Researcher: The target is a bacterial tRNA-binding protein, with this sequence: MESDSENVIPSSTGEEAGPLGTTLRVGTVRSCRPNQHARRPAWVLEIDLGPHGVRTTSAQLTDRYPAEDLIGRQVVVATNLGVKRIAGIKSEVLVLGVAGPEQATILLQPAEVVPDGGLVH

The starting design is a 69-residue minibinder: QRLLKISSMDGKLEKVFSSVDDAVKFVLGYDGDFIGTYLGKTETFSENTLPEIEKEMFLDFMKEAEEAQ

In silico complex, binder last:
């Protein structure tokens, strides 16, 4: 239903909308491998959203986050922005981050460990 | 009739294909995101580096659109 951060698509799926009309949930990265066909370096992540299942995404996080730093980490994802198919990967969620020093993306995380799939209010 | 439409993000290029192989040839090497439309469903695609990978992505997208009917 909901789009990227610049795009808002009304929900027709029944997912709850969060802040700014997006559905944001916390998930744990369970696997991380290179997107081997991507033109720009990217990780393929499998993110466990608990009762909402495991979702796959391709994210350009290789500059700051080696794979071992991502596995086991909780991240915030948008789940209602539609699908993007990137170099053979069906990206169903968007991992959220903020521009940091030297244009690196800095991930958003919960301050403490929370249950996977937890909705951001 | 299985018609796959490929559109550039800026809207300046649109083309309709009845052959997935022809659509693959059209997008191969295109540096940027593009939109695929099939049976009213739209999705964004990018990074079309290998023809066999792009073909599988188109076929998966089209199959999912057919199943959503």
């Amino acid at each position: 239903m909901e789009s990227d951060s610049e795009n808002v698509i009304p929900s027709s799926t029944g997912e709850e909308a969060g802040p700014l009309g997006t559905t944001l949930r916390v998930g744990t990265v369970r696997s991380c491998r290179p997107n081997q066909h991507a033109r720009r370096p990217a990780w393929v992540l499998e993110i466990d959203l608990g009762p909402h299942g495991v979702r796959t995404t391709s994210a350009q996080l290789t500059d700051r986050y080696p794979a071992e730093d991502l596995i086991g980490r909780q991240v915030v994802v948008a789940t209602n922005l539609g699908v993007k198919r990137i170099a053979g990967i069906k990206s169903e969620v968007l991992v959220l981050g903020v521009a940091g020093p030297e244009q690196a993306t800095i991930l958003l995380q919960p301050a403490e460990v929370v249950p996977d799939g937890g909705l951001v209010h | 009739q299985r018609l796959l439409k490929i559109s550039s993000m800026d809207g300046k290029l649109e083309k309709v294909f009845s052959s997935v192989d022809d659509a693959v040839k059209f997008v191969l090497g295109y540096d940027g995101d593009f939109i695929g439309t099939y049976l009213g469903k739209t999705e964004t695609f990018s990074e079309n580096t290998l023809p066999e990978i792009e073909k599988e992505m188109f076929l998966d997208f089209m199959k999912e659109a057919e199943e959503a009917q």

How does it sit on the target?

Modeller: All structures and outcomes here are computed predictions, judged at the interface, rather than measurements. The binder's fourth strand lies along the target's V83 to R85, with binder T44 and S46 making backbone hydrogen bonds. The following loop reaches target H37 to R39, and the second helix covers target R85, A87 and G88. Binder D31, D33, E43 and E64 form salt bridges with a basic patch made of target R39, K84, R85 and K90.

Researcher: Suppose E43Y, E47I and F61D were introduced into the binder. What would happen to its binding?

Modeller: It is predicted to weaken. Binder E43 pairs with target R85, F61 rests against that same arginine, and E47 hydrogen-bonds to the backbone of target R39. The replacements remove the chemistry behind all three contacts, but the variant has no reliable placement, and no single change can be blamed.

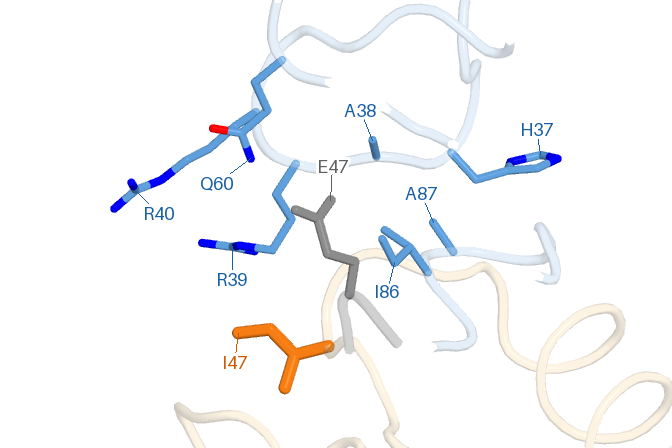
E47I is overlaid on the earlier pose, with the old side chain gray, the new one orange, and target residues including A38, R39 and I86 blue. Dashes in these pictures mark polar contacts in a single prediction; the description keeps to bonds found in a majority of the models.

Researcher: Do T44N and I53L confer improved recognition of the target?

Modeller: No, predicted recognition worsens. Binder T44 lies against target K84, and helix residue I53 against target H37. Asparagine generally suits a strand less well than threonine, and leucine branches differently from isoleucine. Either could matter, though the new contacts are too uncertain to tell.

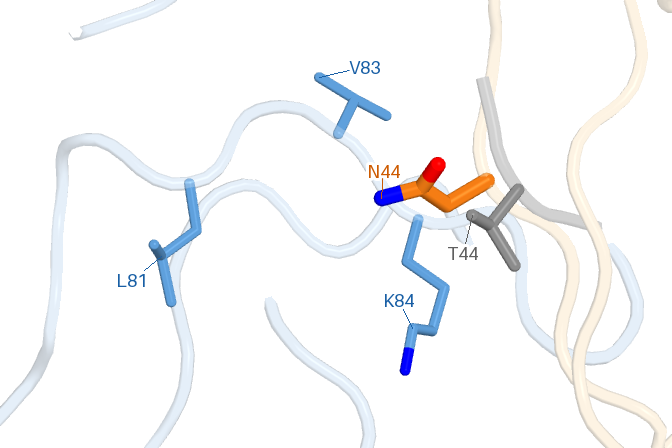
T44N is shown with target L81, V83 and K84.

Researcher: Will the target be bound less tightly after E43D alone?

Modeller: Yes, less tightly in the prediction, and no dependable pose emerges. Aspartate keeps the charge but is one carbon shorter, so in this design it may reach target V83 and R85 less comfortably. The starting design remains the current lead.

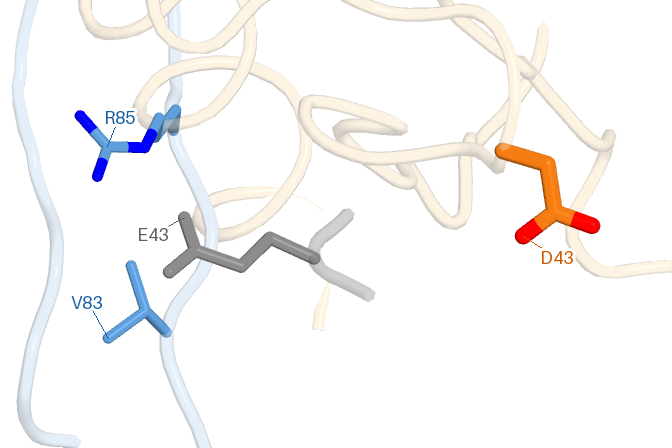
E43D is overlaid on the earlier pose beside target V83 and R85.

Researcher: Predict the direction in which N48D and L50E shift affinity.

Modeller: Upward; predicted affinity rises greatly. In the binder's loop, N48 has no steady contact and L50 only grazes target H37. Afterwards, D48 lies against target R39 and R40 and hydrogen-bonds to their backbone, while E50 rests on target H37 and pairs with it backbone to backbone.

The pose shifts, and binder D31 loses its salt bridge to target R39. An acidic loop plausibly settles better beside these arginines, though the two replacements share the credit. Both enter the current lead.

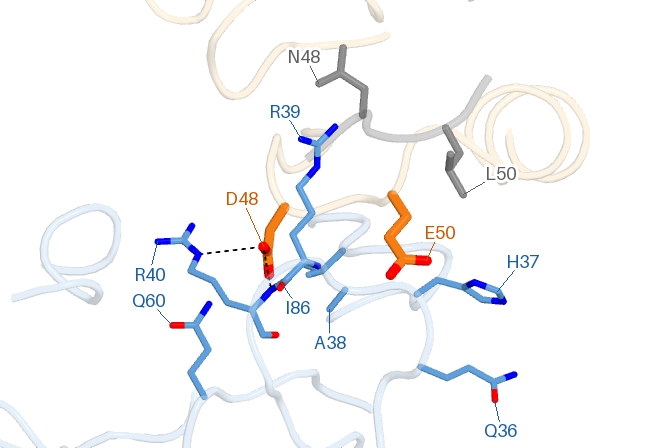
N48D and L50E are shown near target H37, R39 and R40, with the old binder overlaid on the new pose.

Researcher: Any binding benefit from T44Y with E47F?

Modeller: None. They are a large predicted liability. Binder Y44 keeps threonine's backbone bonds to target V83 and R85, while F47 loses the loop glutamate's faint touch on target R39. Nearby hydrogen bonds rearrange, with both gains and losses. Removing an acid near a basic surface may hurt, but the contacts don't clearly explain so large a drop.

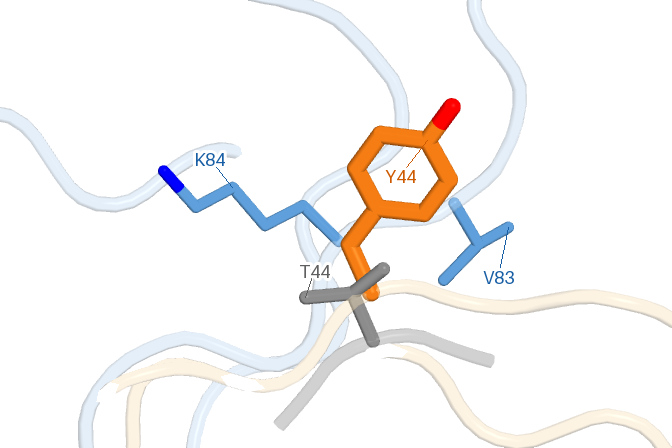
T44Y is shown beside target V83 and K84.

Researcher: Would D33N with D48Q be considered an affinity-maturing change?

Modeller: No, it sharply erodes predicted affinity, leaving no trustworthy pose. Binder D33 forms a salt bridge with target K84, and D48 nestles against target R39 and R40. Both loop acids become neutral amides, so lost charge attraction is a reasonable inference.

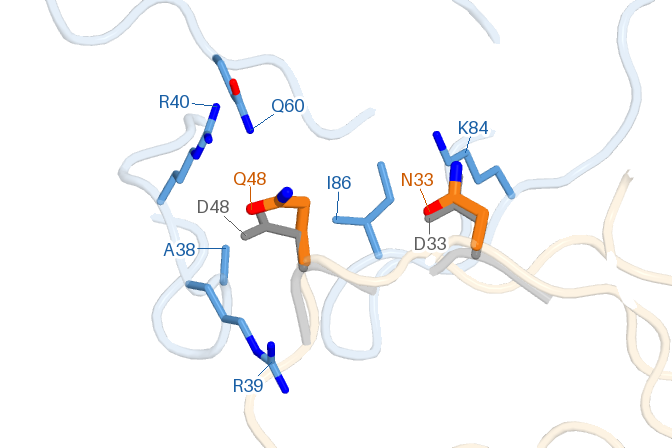
D48Q and D33N are shown with target R39, R40, Q60 and K84.

Researcher: Suppose the next round introduces T44W, F61Y and E64Q. What happens?

Modeller: Binding is expected to weaken greatly. Tryptophan adds bulk where binder T44 meets target K84, and tyrosine adds a hydroxyl where F61 brushes target R85. Glutamine removes the charge behind E64's salt bridges to target R85 and K90. The variant cannot be placed reliably, and these effects can't be separated.

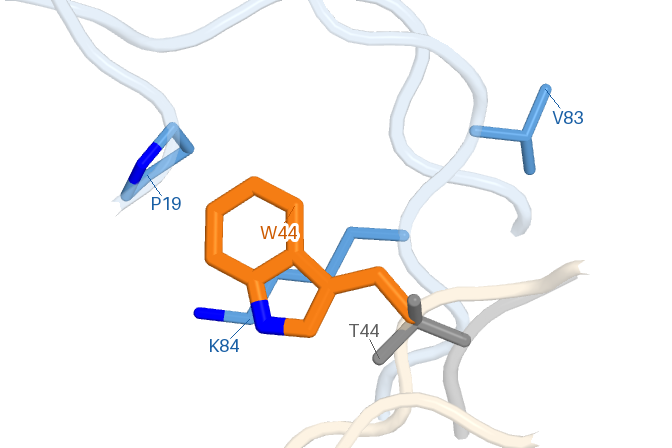
T44W is shown with target P19, V83 and K84.

Researcher: Do E43N and L59E improve recognition?

Modeller: No, modelled recognition is far worse, with no clear pose. Asparagine cannot keep binder E43's salt bridge to target R85. Binder L59 has no steady target contact, so a charge there might act indirectly, perhaps by disturbing the second helix.

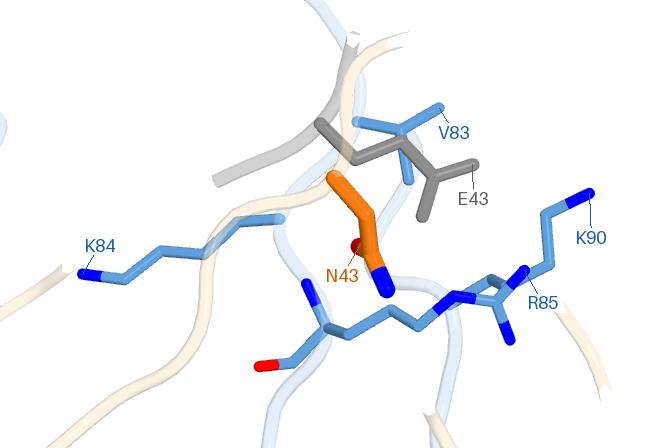
E43N is overlaid on the earlier pose near target V83, K84, R85 and K90.

Researcher: Will the target be bound less tightly after M57E?

Modeller: No, it is predicted to be bound more tightly. In the second helix, binder M57 lies against target R85 and G88. Glutamate keeps those contacts and adds hydrogen bonds to the backbone of target A87 and G88. A carboxylate is a good partner for exposed backbone NH groups, which may explain the gain. Binder E47 also gains a salt bridge to target R40, although D48 loses some contacts with target R39 and R40. M57E joins the current lead.

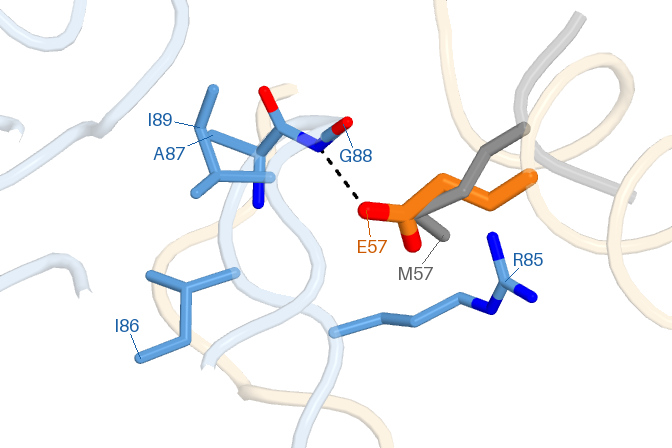
M57E is shown beside target R85, A87 and G88.

Researcher: In which direction does F45W shift affinity?

Modeller: Downward; predicted affinity drops steeply. Binder F45, on the fourth strand, rests against target R85. Tryptophan is also aromatic, yet yields no convincing pose. Its larger ring may not fit, either at the interface or against the rest of the binder.

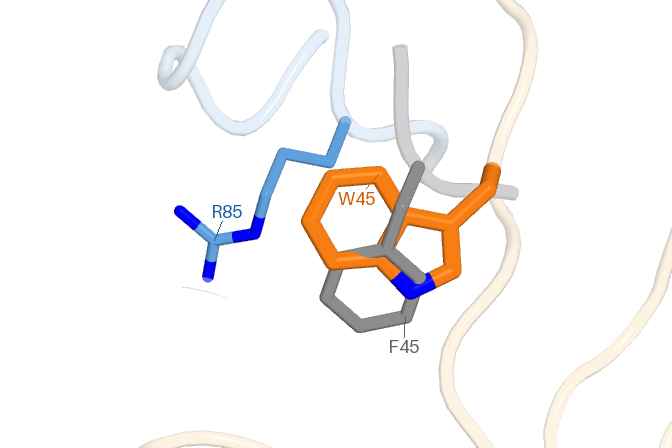
F45W is shown beside target R85.

Researcher: Any binding benefit from E43D with D60E?

Modeller: None; the predicted penalty is large, and the pose becomes uncertain. Binder E43 both lies along target R85 and pairs with its charge, while helix residue D60 only skims it. Shortening one acid and lengthening the other preserves the charge, which suggests that geometry matters too.

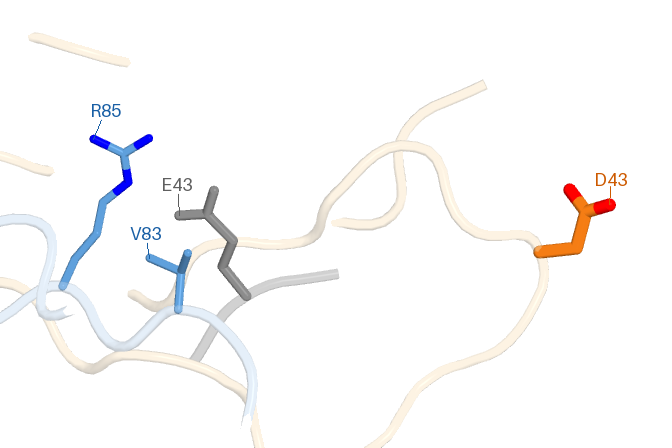
E43D is overlaid on the earlier pose next to target V83 and R85.

Researcher: Would E43D with T44V mature affinity?

Modeller: No, computed affinity erodes badly. These neighbouring binder residues hold the strand against target V83, K84 and R85. Valine keeps threonine's shape but lacks its hydroxyl, and aspartate shortens the reach to the arginine. With no credible pose, the cause stays open.

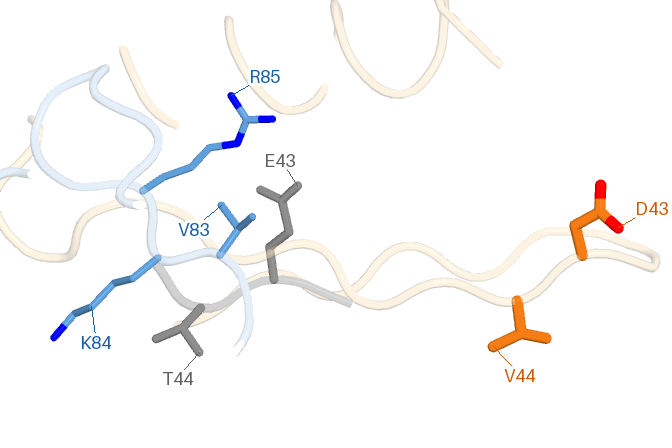
T44V and E43D are overlaid on the earlier pose beside target V83, K84 and R85.

Researcher: Suppose K25E, E50L and E57M were introduced. What would happen to binding?

Modeller: It is predicted to weaken greatly. Two of these restore starting residues. Binder L50 gives up the backbone pairing and packing with target H37, and M57 still touches target A87 and G88 but no longer hydrogen-bonds to them. Binder position 25, in the first helix, has no steady target contact either way. The two reversions are the likelier cause, though this round doesn't isolate them.

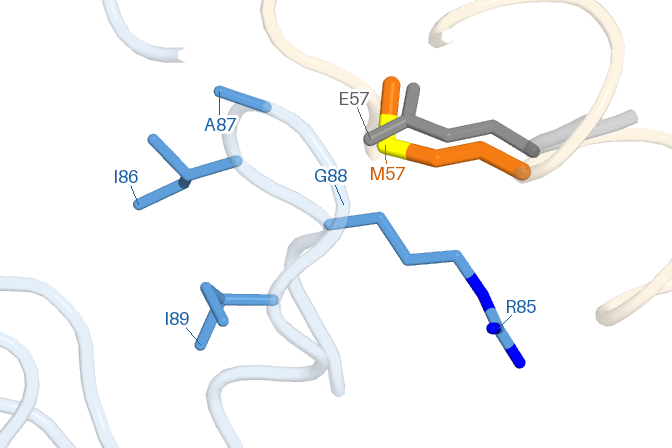
E57M is shown with target R85, A87 and G88.

Researcher: Do T44I and D48V confer improved recognition?

Modeller: No, predicted recognition worsens severely, and no reliable pose remains. In the current lead, binder D48 forms a salt bridge with target R40 and a hydrogen bond with target Q60. Valine's side chain can make neither. Isoleucine also replaces the smaller, polar T44 beside target K84, and may contribute.

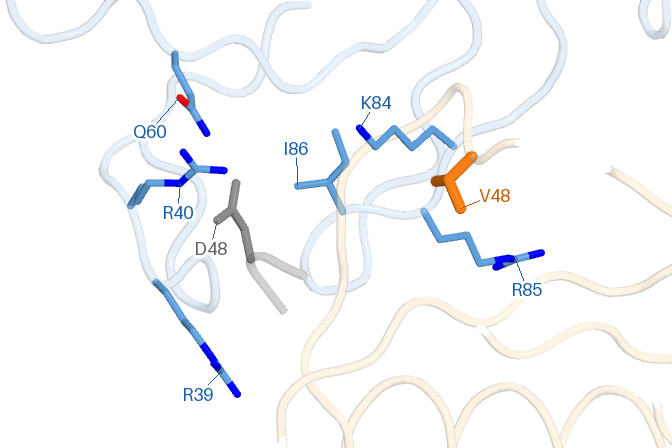
D48V is overlaid on the earlier pose near target R39, R40 and Q60.

Researcher: Will the target be bound less tightly after V16T, E43D and E54Y?

Modeller: No, more tightly, according to the prediction. Binder D43 keeps the contact with target V83 and the salt bridge to R85, though it no longer lies along that arginine. Binder positions 16, in the second strand, and 54, in the second helix, have no steady target contact before or after.

Elsewhere, binder D48 regains hydrogen bonds to the backbone of target R39 and R40, while E47 loses its salt bridge. The contacts don't settle why E43D fares better in this company. All three replacements enter the current lead.

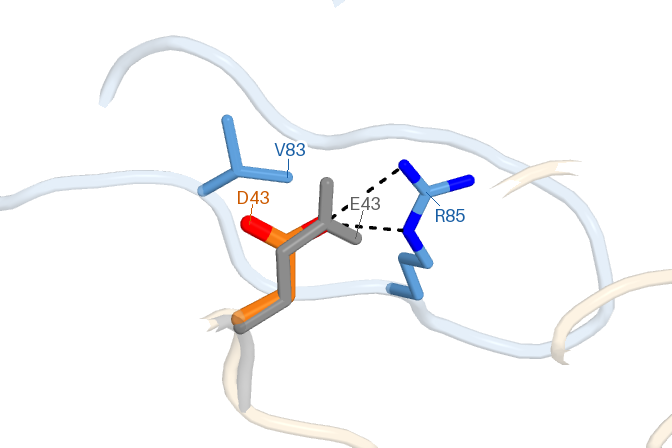
E43D is shown beside target V83 and R85.

Researcher: Predict the direction in which E50S and I53Y shift affinity.

Modeller: Downward; affinity is expected to drop. Binder S50 keeps the backbone pairing with target H37 but loses glutamate's packing against it. Y53 retains isoleucine's contacts with target H37 and A87 and adds G88. However, binder T44 loses its backbone bond to target V83, and binder K41 comes near target R85, a like charge. A less favorable seating of the strand may therefore contribute.

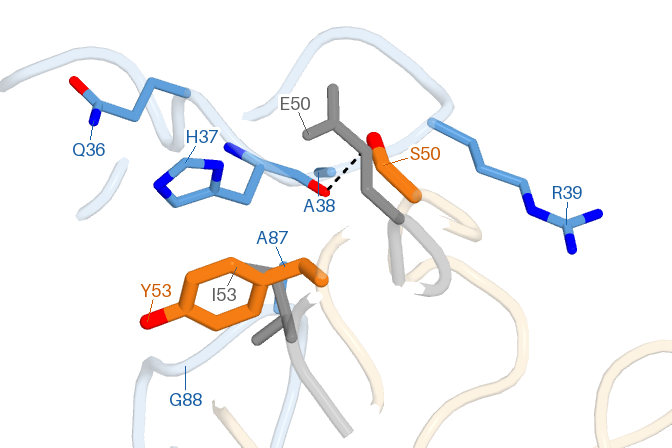
E50S and I53Y are shown with target H37, A87 and G88.

Researcher: Which design comes out best overall?

Modeller: The one carrying V16T, E43D, N48D, L50E, E54Y and M57E. It is predicted to bind far better than the start, and its interface is modelled with confidence.

Its sequence is: QRLLKISSMDGKLEKTFSSVDDAVKFVLGYDGDFIGTYLGKTDTFSEDTEPEIYKEEFLDFMKEAEEAQ

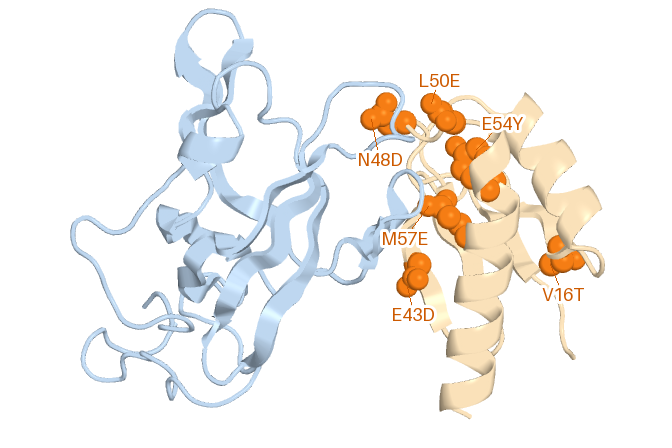
The whole final complex is shown with the target pale blue, the binder pale orange, and side chains that differ from the start as orange spheres.

Researcher: What does this target want from a binder?

Modeller: The predictions favor a strand paired with target V83 to R85, surrounded by well-placed acids. In the binder's loop, they favor aspartate at 48 for target R39, R40 and Q60, together with glutamate at 50 for target H37. Glutamate at binder 57, meeting the backbone of target A87 and G88, is the one gain traced to a single replacement.

They also favor keeping binder D33 for target K84, E64 for target R85 and K90, and an acid at binder 43, where the shorter aspartate appears to depend on context. Binder T44, F45, I53 and F61 supply the packing, and S46 extends the backbone pairing.

The predictions disfavor tryptophan at binder 45. Every variant that replaces T44 or removes an interface acid also fares worse, although each carries other changes. The favored design keeps threonine and phenylalanine on its strand, and presents acids to the target's basic side chains and exposed backbone.